The binder in this story covered a mixed patch of loops, strand and short stretches of helix on a tail fiber assembly protein from Enterobacterales. On that surface, tryptophans and other hydrophobic side chains sit among threonines, serines and a few charged residues.

The target sequence: MQFFKRFTRYHPVEGEQAELAEKHNVMFLRSEDGTDWYEAQKKFATDTMKLVIDDEGIIRSFSRDITTLWPVDKSVAEVEYNTSFDDVWIDGGWQYRDGKVSPRVYTQSELIEQAERKKSSLLAEAMAAIAPLERAVKLDIATSDEITLLEVWERYSVMVNRVDTSKPEWPTPPGTSKPLEIVWPEVPDNVA

The starting design, a 64-residue minibinder: MIPLINPDGYLAIVIDEDQEEYLKDDPEILSKFRKARKRLKKKNPNARLYIVISPDGKINYFVE

Backbone model:
């Protein structure tokens, strides 16, 4: 199982690589140990999973086909493939440590930020739904269904705004007691 | 757009999320790229998506 520490851009100055860089605009990467990225690719096994990870171990790209990876300013790890990779994606929710892939462990500060982003997103959705309904009421052309829907969205908006995102009783690492989760109001039935 | 060389002389290209016009002639890949970008931005709005396209049509993504 291969591991190459942080690849960075380099500019070959002689030989075939320099010609490729100069005449064909080919970009080159080199790991901390001096291994060229295209040479490193030859060392990986065919059927393994390859992971591009940042300095915190967060998976930023992955493939079984090494030729589809571009690990600029990243390390590359090799692990055995298994079906647990069907859930893995590049959204920042997955980490690599000591040959293992697992869900990312978030800090309390990160969990608060995630809750604040969700709150902001839900309020923006509510504002978007409210605006046309509010206009219809203001112009005295709203249907009874539109008046009801406006009240539902306004109530939802108030409830979302009251959610306390500063209490990080969020999912903890696997194998621990599950903390209290933030309870979000149910999104109204919005027929766009 | 960044051309890449692989061990067998097989070139791939890297396309930044702001350069999707280079995908206009492949509507299937363009659709996949847009879907992946939308999915990524929902969870990580500050992340930047790139697509790698091999000459044989394989695609992959990476995030900055």
């Amino acid at each position: 199982m291969q591991f190459f520490k942080r690849f960075t851009r380099y500019h070959p100055v002689e030989g075939e690589q320099a010609e490729l860089a100069e005449k064909h605009n080919v970009m080159f990467l080199r790991s901390e140990d001096g291994t060229d990225w295209y040479e490193a690719q030859k060392k990986f096994a065919t059927d393994t999973m390859k992971l591009v990870i940042d300095d915190e171990g967060i998976i930023r790209s992955f493939s079984r086909d090494i030729t589809t990876l571009w690990p600029v300013d990243k390390s590359v790890a090799e692990v055995e493939y298994n079906t647990s990779f069907d859930d893995v994606w590049i959204d920042g929710g997955w980490q690599y440590r000591d040959g293992k892939v697992s869900p990312r462990v978030y800090t309390q500060s990160e969990l608060i930020e995630q809750a604040e982003r969700k709150k902001s997103s839900l309020l923006a959705e509510a504002m978007a739904a409210i605006a046309p309904l509010e206009r219809a009421v203001k112009l005295d052309i709203a249907t009874s269904d539109e008046i009801t829907l406006l009240e539902v969205w306004e109530r939802y908006s108030v409830m979302v705004n009251r959610v306390d995102t500063s209490k990080p009783e969020w999912p903890t690492p696997p194998g621990t007691s599950k903390p209290l989760e933030i309870v979000w109001p149910e999104v109204p039935d919005n027929v766009a | 757009m960044i051309p890449l060389i692989n061990p067998d002389g097989y070139l791939a290209i890297v396309i930044d999320e702001d350069q999707e016009e280079y995908l206009k002639d492949d509507p299937e890949i363009l659709s996949k790229f847009r879907k992946a970008r939308k999915r990524l931005k929902k969870k990580n709005p500050n992340a930047r998506l790139y697509i790698v396209i091999s000459p044989d049509g394989k695609i992959n993504y990476f995030v900055e």

The starting binder met the target mainly through its first strand, its helix and its fourth strand. A script chose the edits, and each variant was built on and compared with the best design so far, called the baseline. All structures and outcomes here are computed predictions, plausible but untested by experiment.

The first variant combined P3A, in the first strand, with L40M, in the helix. The proline had rested against target N25, and the leucine against target W89 and D91. Predicted binding was reduced, and the edits were dropped. The alanine only grazed target M27, while the methionine kept D91 but lost W89, which binder Y61 now touched. Thinner packing at either edited site may have been the cost.

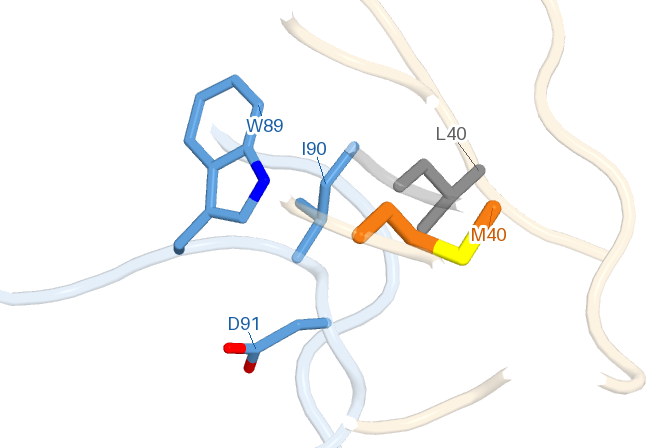
L40M beside target W89, I90 and D91, with the old side chain in gray, the new one in orange and target residues in blue. Each close-up shows one of several predicted models, with close polar atoms joined by dashes; only those that persist from model to model count as bonds in the text.

Next came N6T and R39W. In the first strand, N6 had lightly brushed target Y38, and in the helix, R39 had lain against target W89. This was a poorer predicted binder than the baseline. The threonine packed against Y38 and the tryptophan reached target W89 and D91, but binder K43 lost its packing on D91. The bulky ring may have crowded that lysine, though with gains elsewhere the contacts give no clear answer.

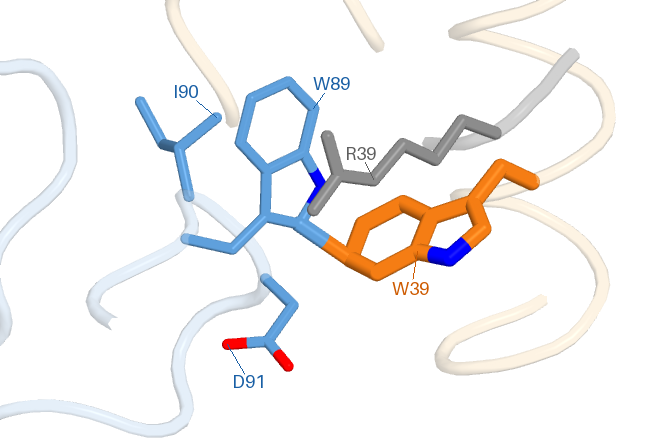
R39W with target W89, I90 and D91.

P3Y replaced the proline beside target N25, and S54K replaced a third-strand serine with no lasting target contact. The variant was predicted to bind more tightly and became the baseline. Y3 still touched N25 and added a backbone hydrogen bond with target M27. K54 formed a salt bridge with target D65, hydrogen-bonded to T67 and leaned on T68. Either edit could have helped: tyrosine has the backbone NH that proline lacks, and lysine has the reach and charge to meet an aspartate.

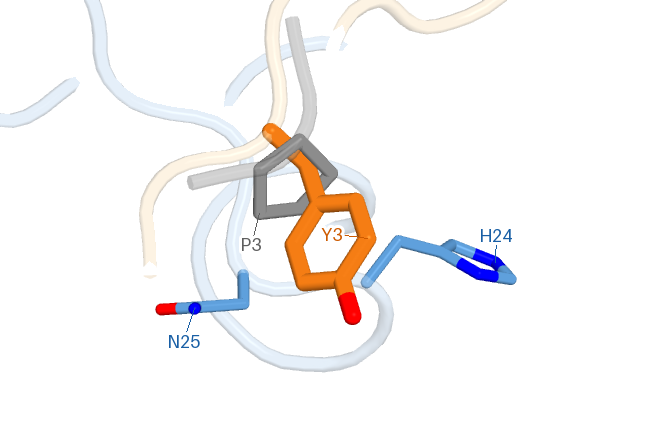
P3Y next to target H24 and N25.

L4V shortened a first-strand leucine lying on target W70. Its partner, N60D, changed a fourth-strand asparagine that hydrogen-bonded to target T68 and the backbone of target F62. Predicted binding was sharply reduced, and no bound arrangement could be modelled reliably. Aspartate cannot donate hydrogen bonds as asparagine does, and valine might fall short of W70, but without contacts to inspect both ideas are guesses.

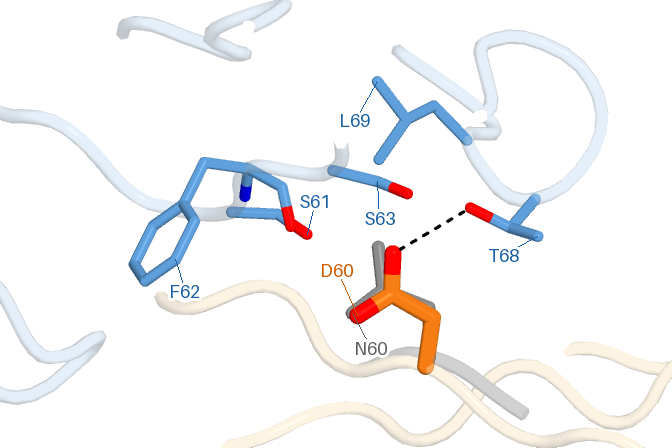
The site of N60D, among target S61, F62, S63, T68 and L69.

Another variant paired I5L with F62W. Binder I5, in the first strand, had nestled among target L20, V26 and Y38, while binder F62, in the fourth, lay on target W70. The pair underperformed in silico. The leucine gained a backbone hydrogen bond to Y38 but lost V26, and the tryptophan stayed on W70. Binder N6 and P7 lost touch with target T67 and Q41, respectively, suggesting that one edit or both had shifted the first strand.

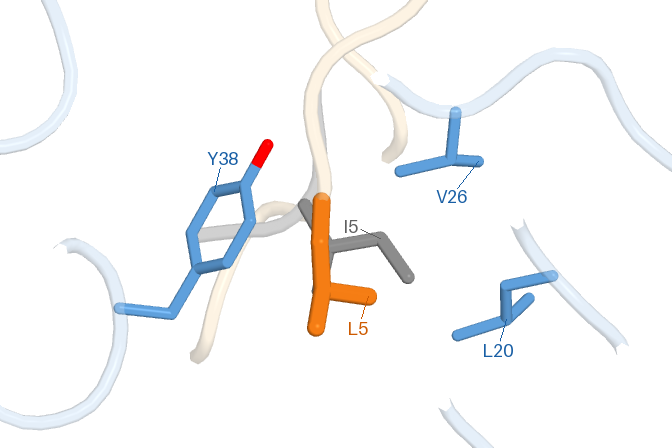
I5L against target L20, V26 and Y38.

I5M and N60Q changed that same isoleucine on target L20, V26 and Y38, along with the asparagine bonded to target F62 and T68. The result was a far poorer predicted binder, with no dependable placement on the target. Glutamine keeps the amide but carries it a carbon farther out. Taken with N60D, this hints that the site needs both the length and the chemistry of asparagine, although neither edit was made alone.

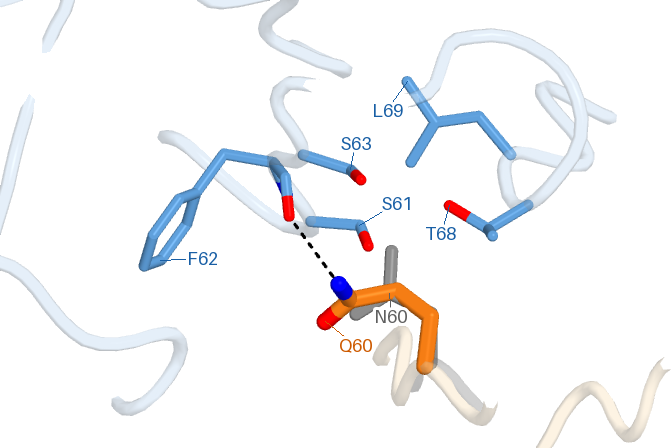
The site of N60Q, with target S61, F62, S63, T68 and L69.

In the helix, R39I and K43H replaced the arginine on target W89 and the lysine that formed a salt bridge with target D91. This variant was predicted to bind much more weakly. Isoleucine still touched W89 and histidine still touched D91, but the salt bridge was gone. Histidine is mostly uncharged at neutral pH, so removing positive charge near the aspartate is a plausible cause.

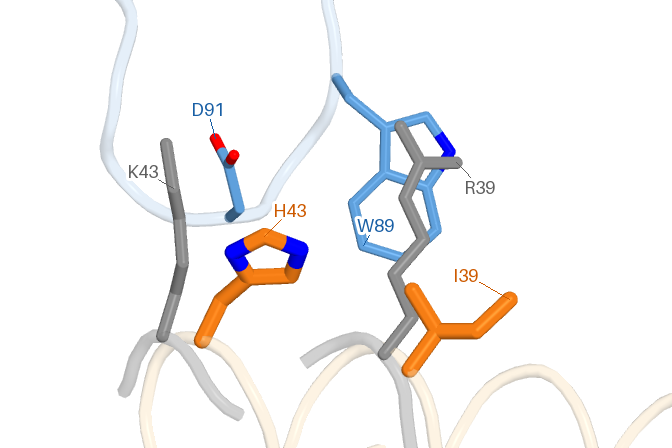
R39I and K43H facing target W89 and D91.

K43R and K54Y altered the lysine paired with target D91 and the lysine that met target D65, T67 and T68. Predicted binding fell steeply. The arginine preserved the D91 salt bridge. The tyrosine packed against both threonines and bonded to the T67 backbone, but had no charge to offer D65. That loss may explain the result, along with binder L40 slipping off target W89 and binder V52 off target T68.

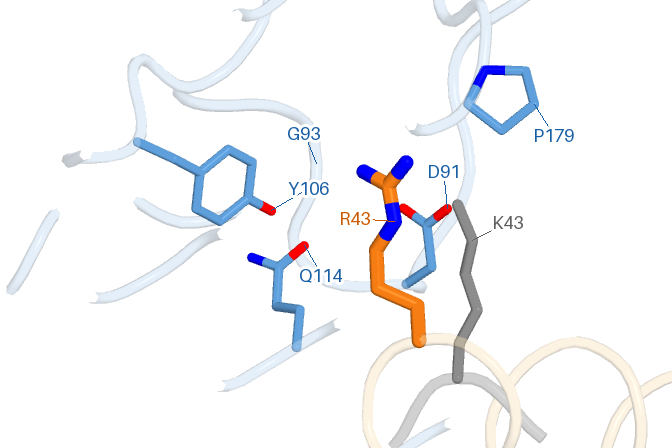
K43R with target D91, G93, Y106, Q114 and P179.

Y3P restored the original proline where tyrosine had touched target N25 and bonded to the M27 backbone. With it came Y61F, at a fourth-strand residue whose backbone bonded to target S61. The variant was a poorer predicted binder. F61 kept its bond, whereas the proline merely rested on M27, and binder I5 lost target L20. The likeliest reading is that proline interrupted the backbone pairing of the first strand.

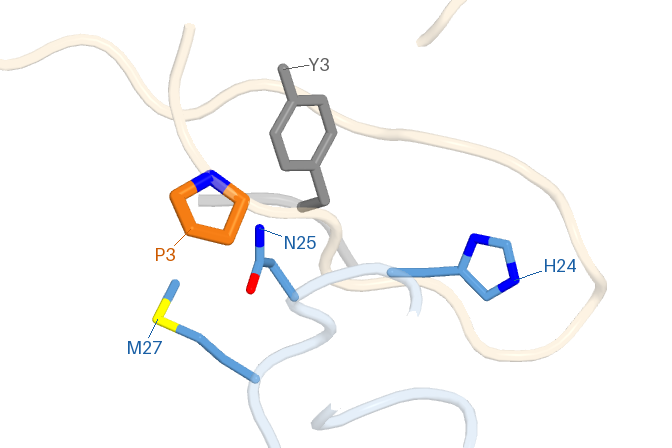
Y3P near target H24, N25 and M27.

P7N removed a first-strand proline lying on target Q41 and T67, and K54Q removed the lysine at target D65, T67 and T68. Together they underperformed badly in silico. N7 retained only T67, and Q54 was left with a hydrogen bond to that threonine's backbone. As with tyrosine, a neutral residue at position 54 gave up the D65 salt bridge, strengthening the suspicion that the charge mattered.

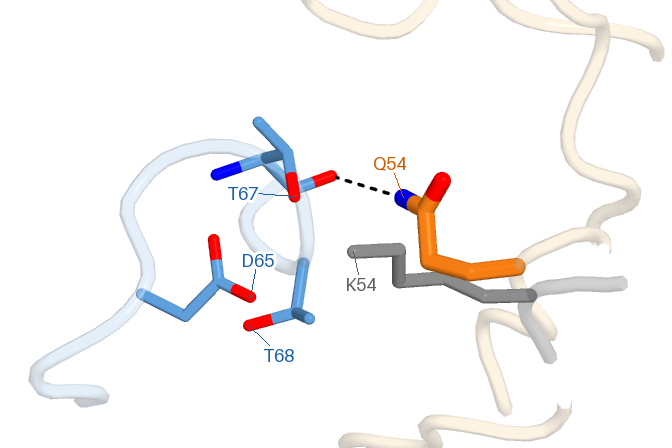
K54Q beside target D65, T67 and T68.

L4T changed the leucine on target W70, while K32E reversed the charge of a helix residue with no stable target contact. Predicted binding was essentially unchanged, so the baseline stayed. The threonine left W70 but made a backbone hydrogen bond with target M27, perhaps an even trade. E32 did not engage the target either.

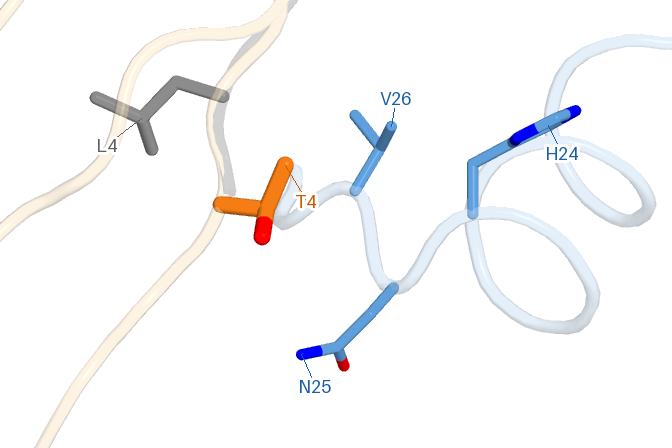
L4T near target H24, N25 and V26, with the old binder overlaid on the new pose.

M1E and I5V involved the binder's first residue, whose backbone bonded to target N25, and the isoleucine on target L20, V26 and Y38. The variant performed about as well as the baseline in silico and was not kept. E1 made no lasting contact, V5 moved to target W70, and the backbone bond with target M27 passed from binder Y3 to L4. The strand appears to have slid into a comparable alternative alignment.

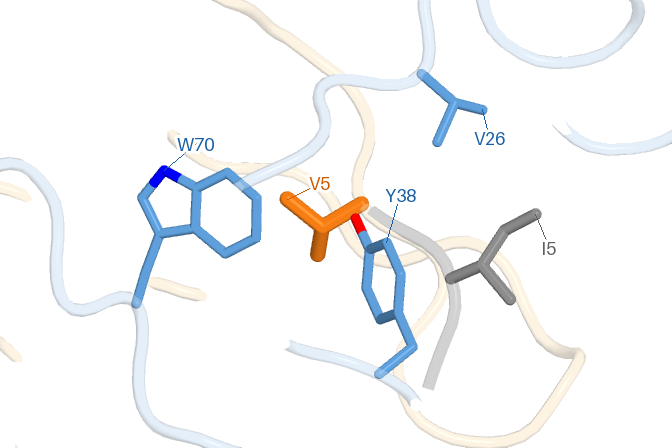
I5V with target V26, Y38 and W70, the old binder superimposed on the new pose.

I5L then returned, this time with N44D. The isoleucine had sat among target L20, V26 and Y38, and N44, in a binder loop, had only skimmed target R60 and D91. Predicted binding improved, and both edits were carried forward. L5 kept the isoleucine's partners, reached target F28 and made a backbone hydrogen bond to Y38. Binder I2 gained target W70 and binder L11 gained target V26, while D44 had no steady contact. Better hydrophobic packing is a reasonable explanation, but I5L had lost alongside F62W, so the accompanying edit seems to have mattered.

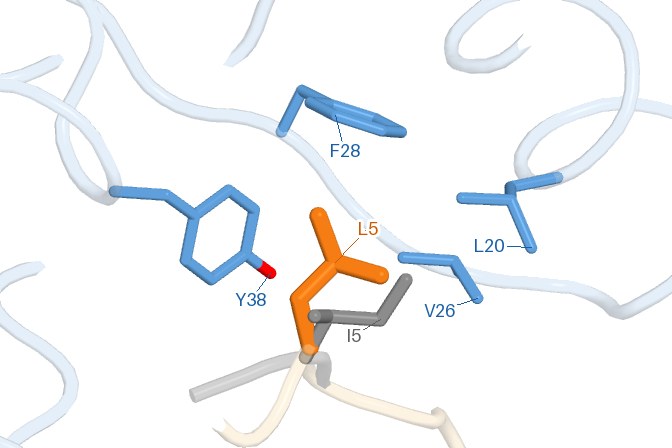
I5L among target L20, V26, F28 and Y38.

On this baseline, Y3T replaced a tyrosine that now packed against target N25 and V26 and paired with the backbones of N25 and M27. V52S replaced a third-strand valine on target T68. The variant was predicted to bind more weakly. T3 kept only the M27 bond. S52 bonded to the T68 backbone, but binder N60 lost its own hydrogen bond to T68. Both smaller side chains gave up packing, which the new polar contact apparently did not repay.

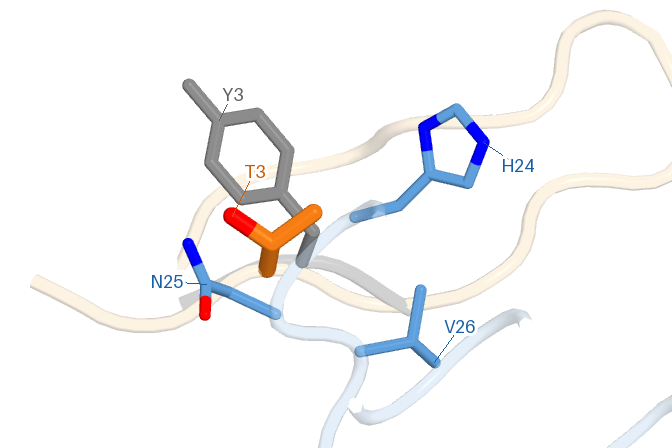
Y3T alongside target H24, N25 and V26.

L5R and R39F exchanged the leucine among target L20, V26, F28 and Y38 for arginine, and the arginine on target W89 for phenylalanine. Predicted binding was greatly reduced. F39 stayed on W89, but R5 hardly reached V26 and Y38, and binder P7, L11 and V63 all lost packing. A charged side chain was probably a poor match for that hydrophobic cluster.

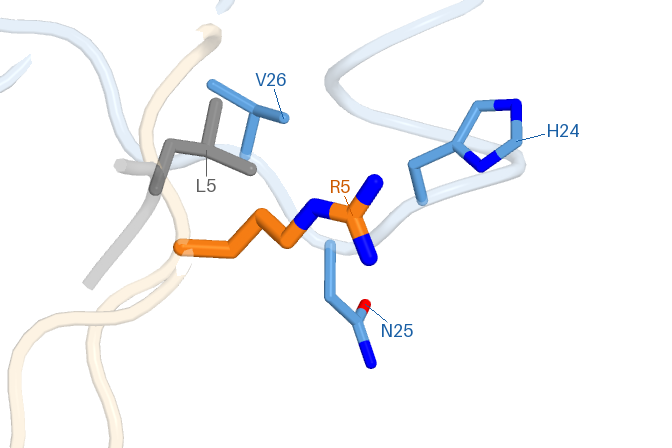
L5R near target H24, N25 and V26, with the old binder laid over the new pose.

R39I was tried again, now with K43Q, at the helix positions resting on target W89 and D91. This variant underperformed the baseline in silico. Glutamine still touched D91, but isoleucine made no consistent contact. Since I39 had reached W89 in an earlier variant that also lost, the common thread may be reduced positive charge near D91.

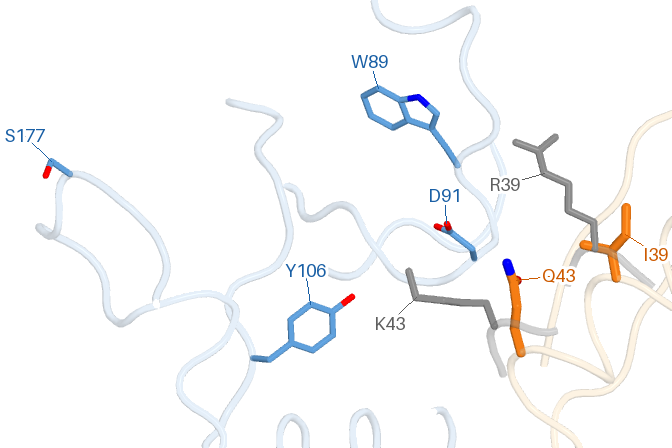
R39I and K43Q with target W89, D91, Y106 and S177.

I2F enlarged a first-strand residue lying on target M27 and W70, and Y50F removed a hydroxyl from a third-strand residue with no regular target contact. The variant was a better predicted binder and became the baseline. F2 kept the same partners, F50 stayed off the target, and binder D44 now formed a salt bridge with target R60. An aromatic ring may fit better against methionine and tryptophan, though an indirect effect of Y50F is also possible.

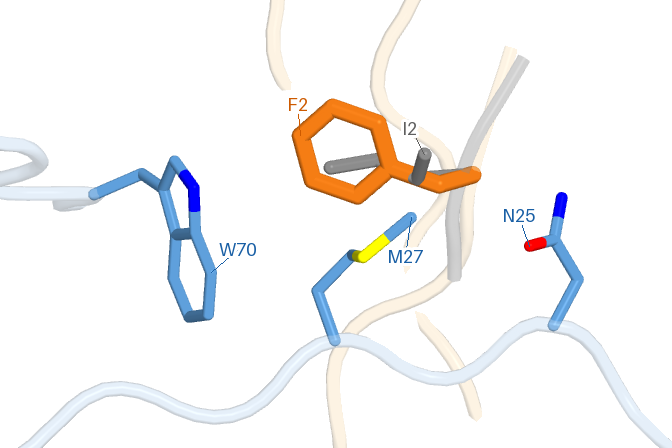
I2F with target N25, M27 and W70.

F2I and L5I put the original isoleucines back in place of the phenylalanine on target M27 and W70 and the leucine on target L20, V26 and Y38. Predicted binding was reduced, and the baseline stood. Both isoleucines kept those partners, yet binder L11 lost target V26 and the salt bridge between binder D44 and target R60 disappeared. Side-chain shape in the first strand may therefore influence how the rest of the binder sits.

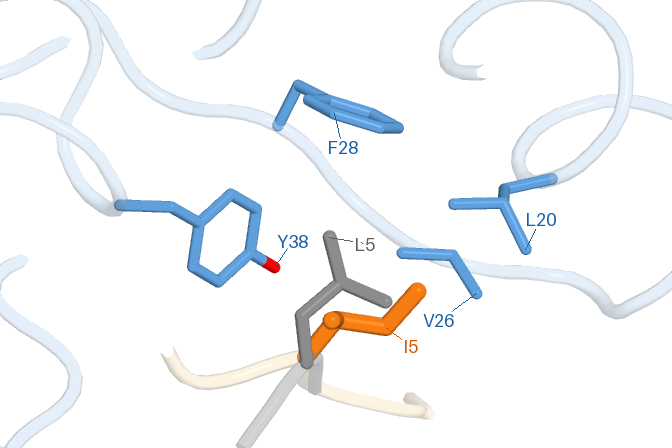
L5I against target L20, V26, F28 and Y38.

The best design overall carried I2F, P3Y, I5L, N44D, Y50F and S54K. It was a far better predicted binder than the starting design, and its interface was modelled with confidence.

Its sequence: MFYLLNPDGYLAIVIDEDQEEYLKDDPEILSKFRKARKRLKKKDPNARLFIVIKPDGKINYFVE

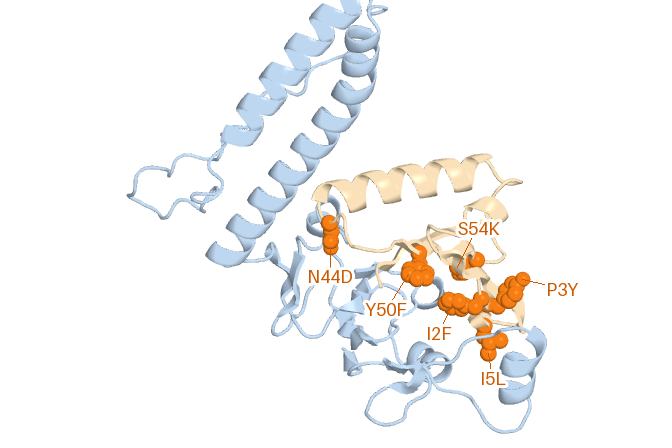
The whole final complex, with the target in pale blue, the binder in pale orange and side chains that differ from the start as orange spheres.

Because edits came in pairs, the preferences of single positions remain inferences. In the binder's first strand, the predictions favor backbone pairing with target N25 and M27, supported by hydrophobic side chains. That means phenylalanine at position 2 against target M27 and W70, tyrosine at 3 over target N25 and V26, and leucine at 5 among target L20, V26 and Y38. Binder L4 and F62 also cover target W70, although a variant with threonine at 4 held level.

Around target D65, T67 and T68, they favor lysine at binder position 54 for the salt bridge, valine at 52 for packing and asparagine at 60 for hydrogen bonds. The backbones of binder Y61 and V63 tie the fourth strand to target S61 and R60. In the helix, the long, positive R39 and K43 flank L40 over target W89 and D91, and in the loop beyond, binder D44 can pair with target R60.

The predictions argue against proline or threonine at binder position 3, arginine at 5, a neutral residue at 54, even close relatives of asparagine at 60, and removing the positive charges at 39 and 43. The designs they favored added packing or a matching charge while leaving the backbone pairing intact.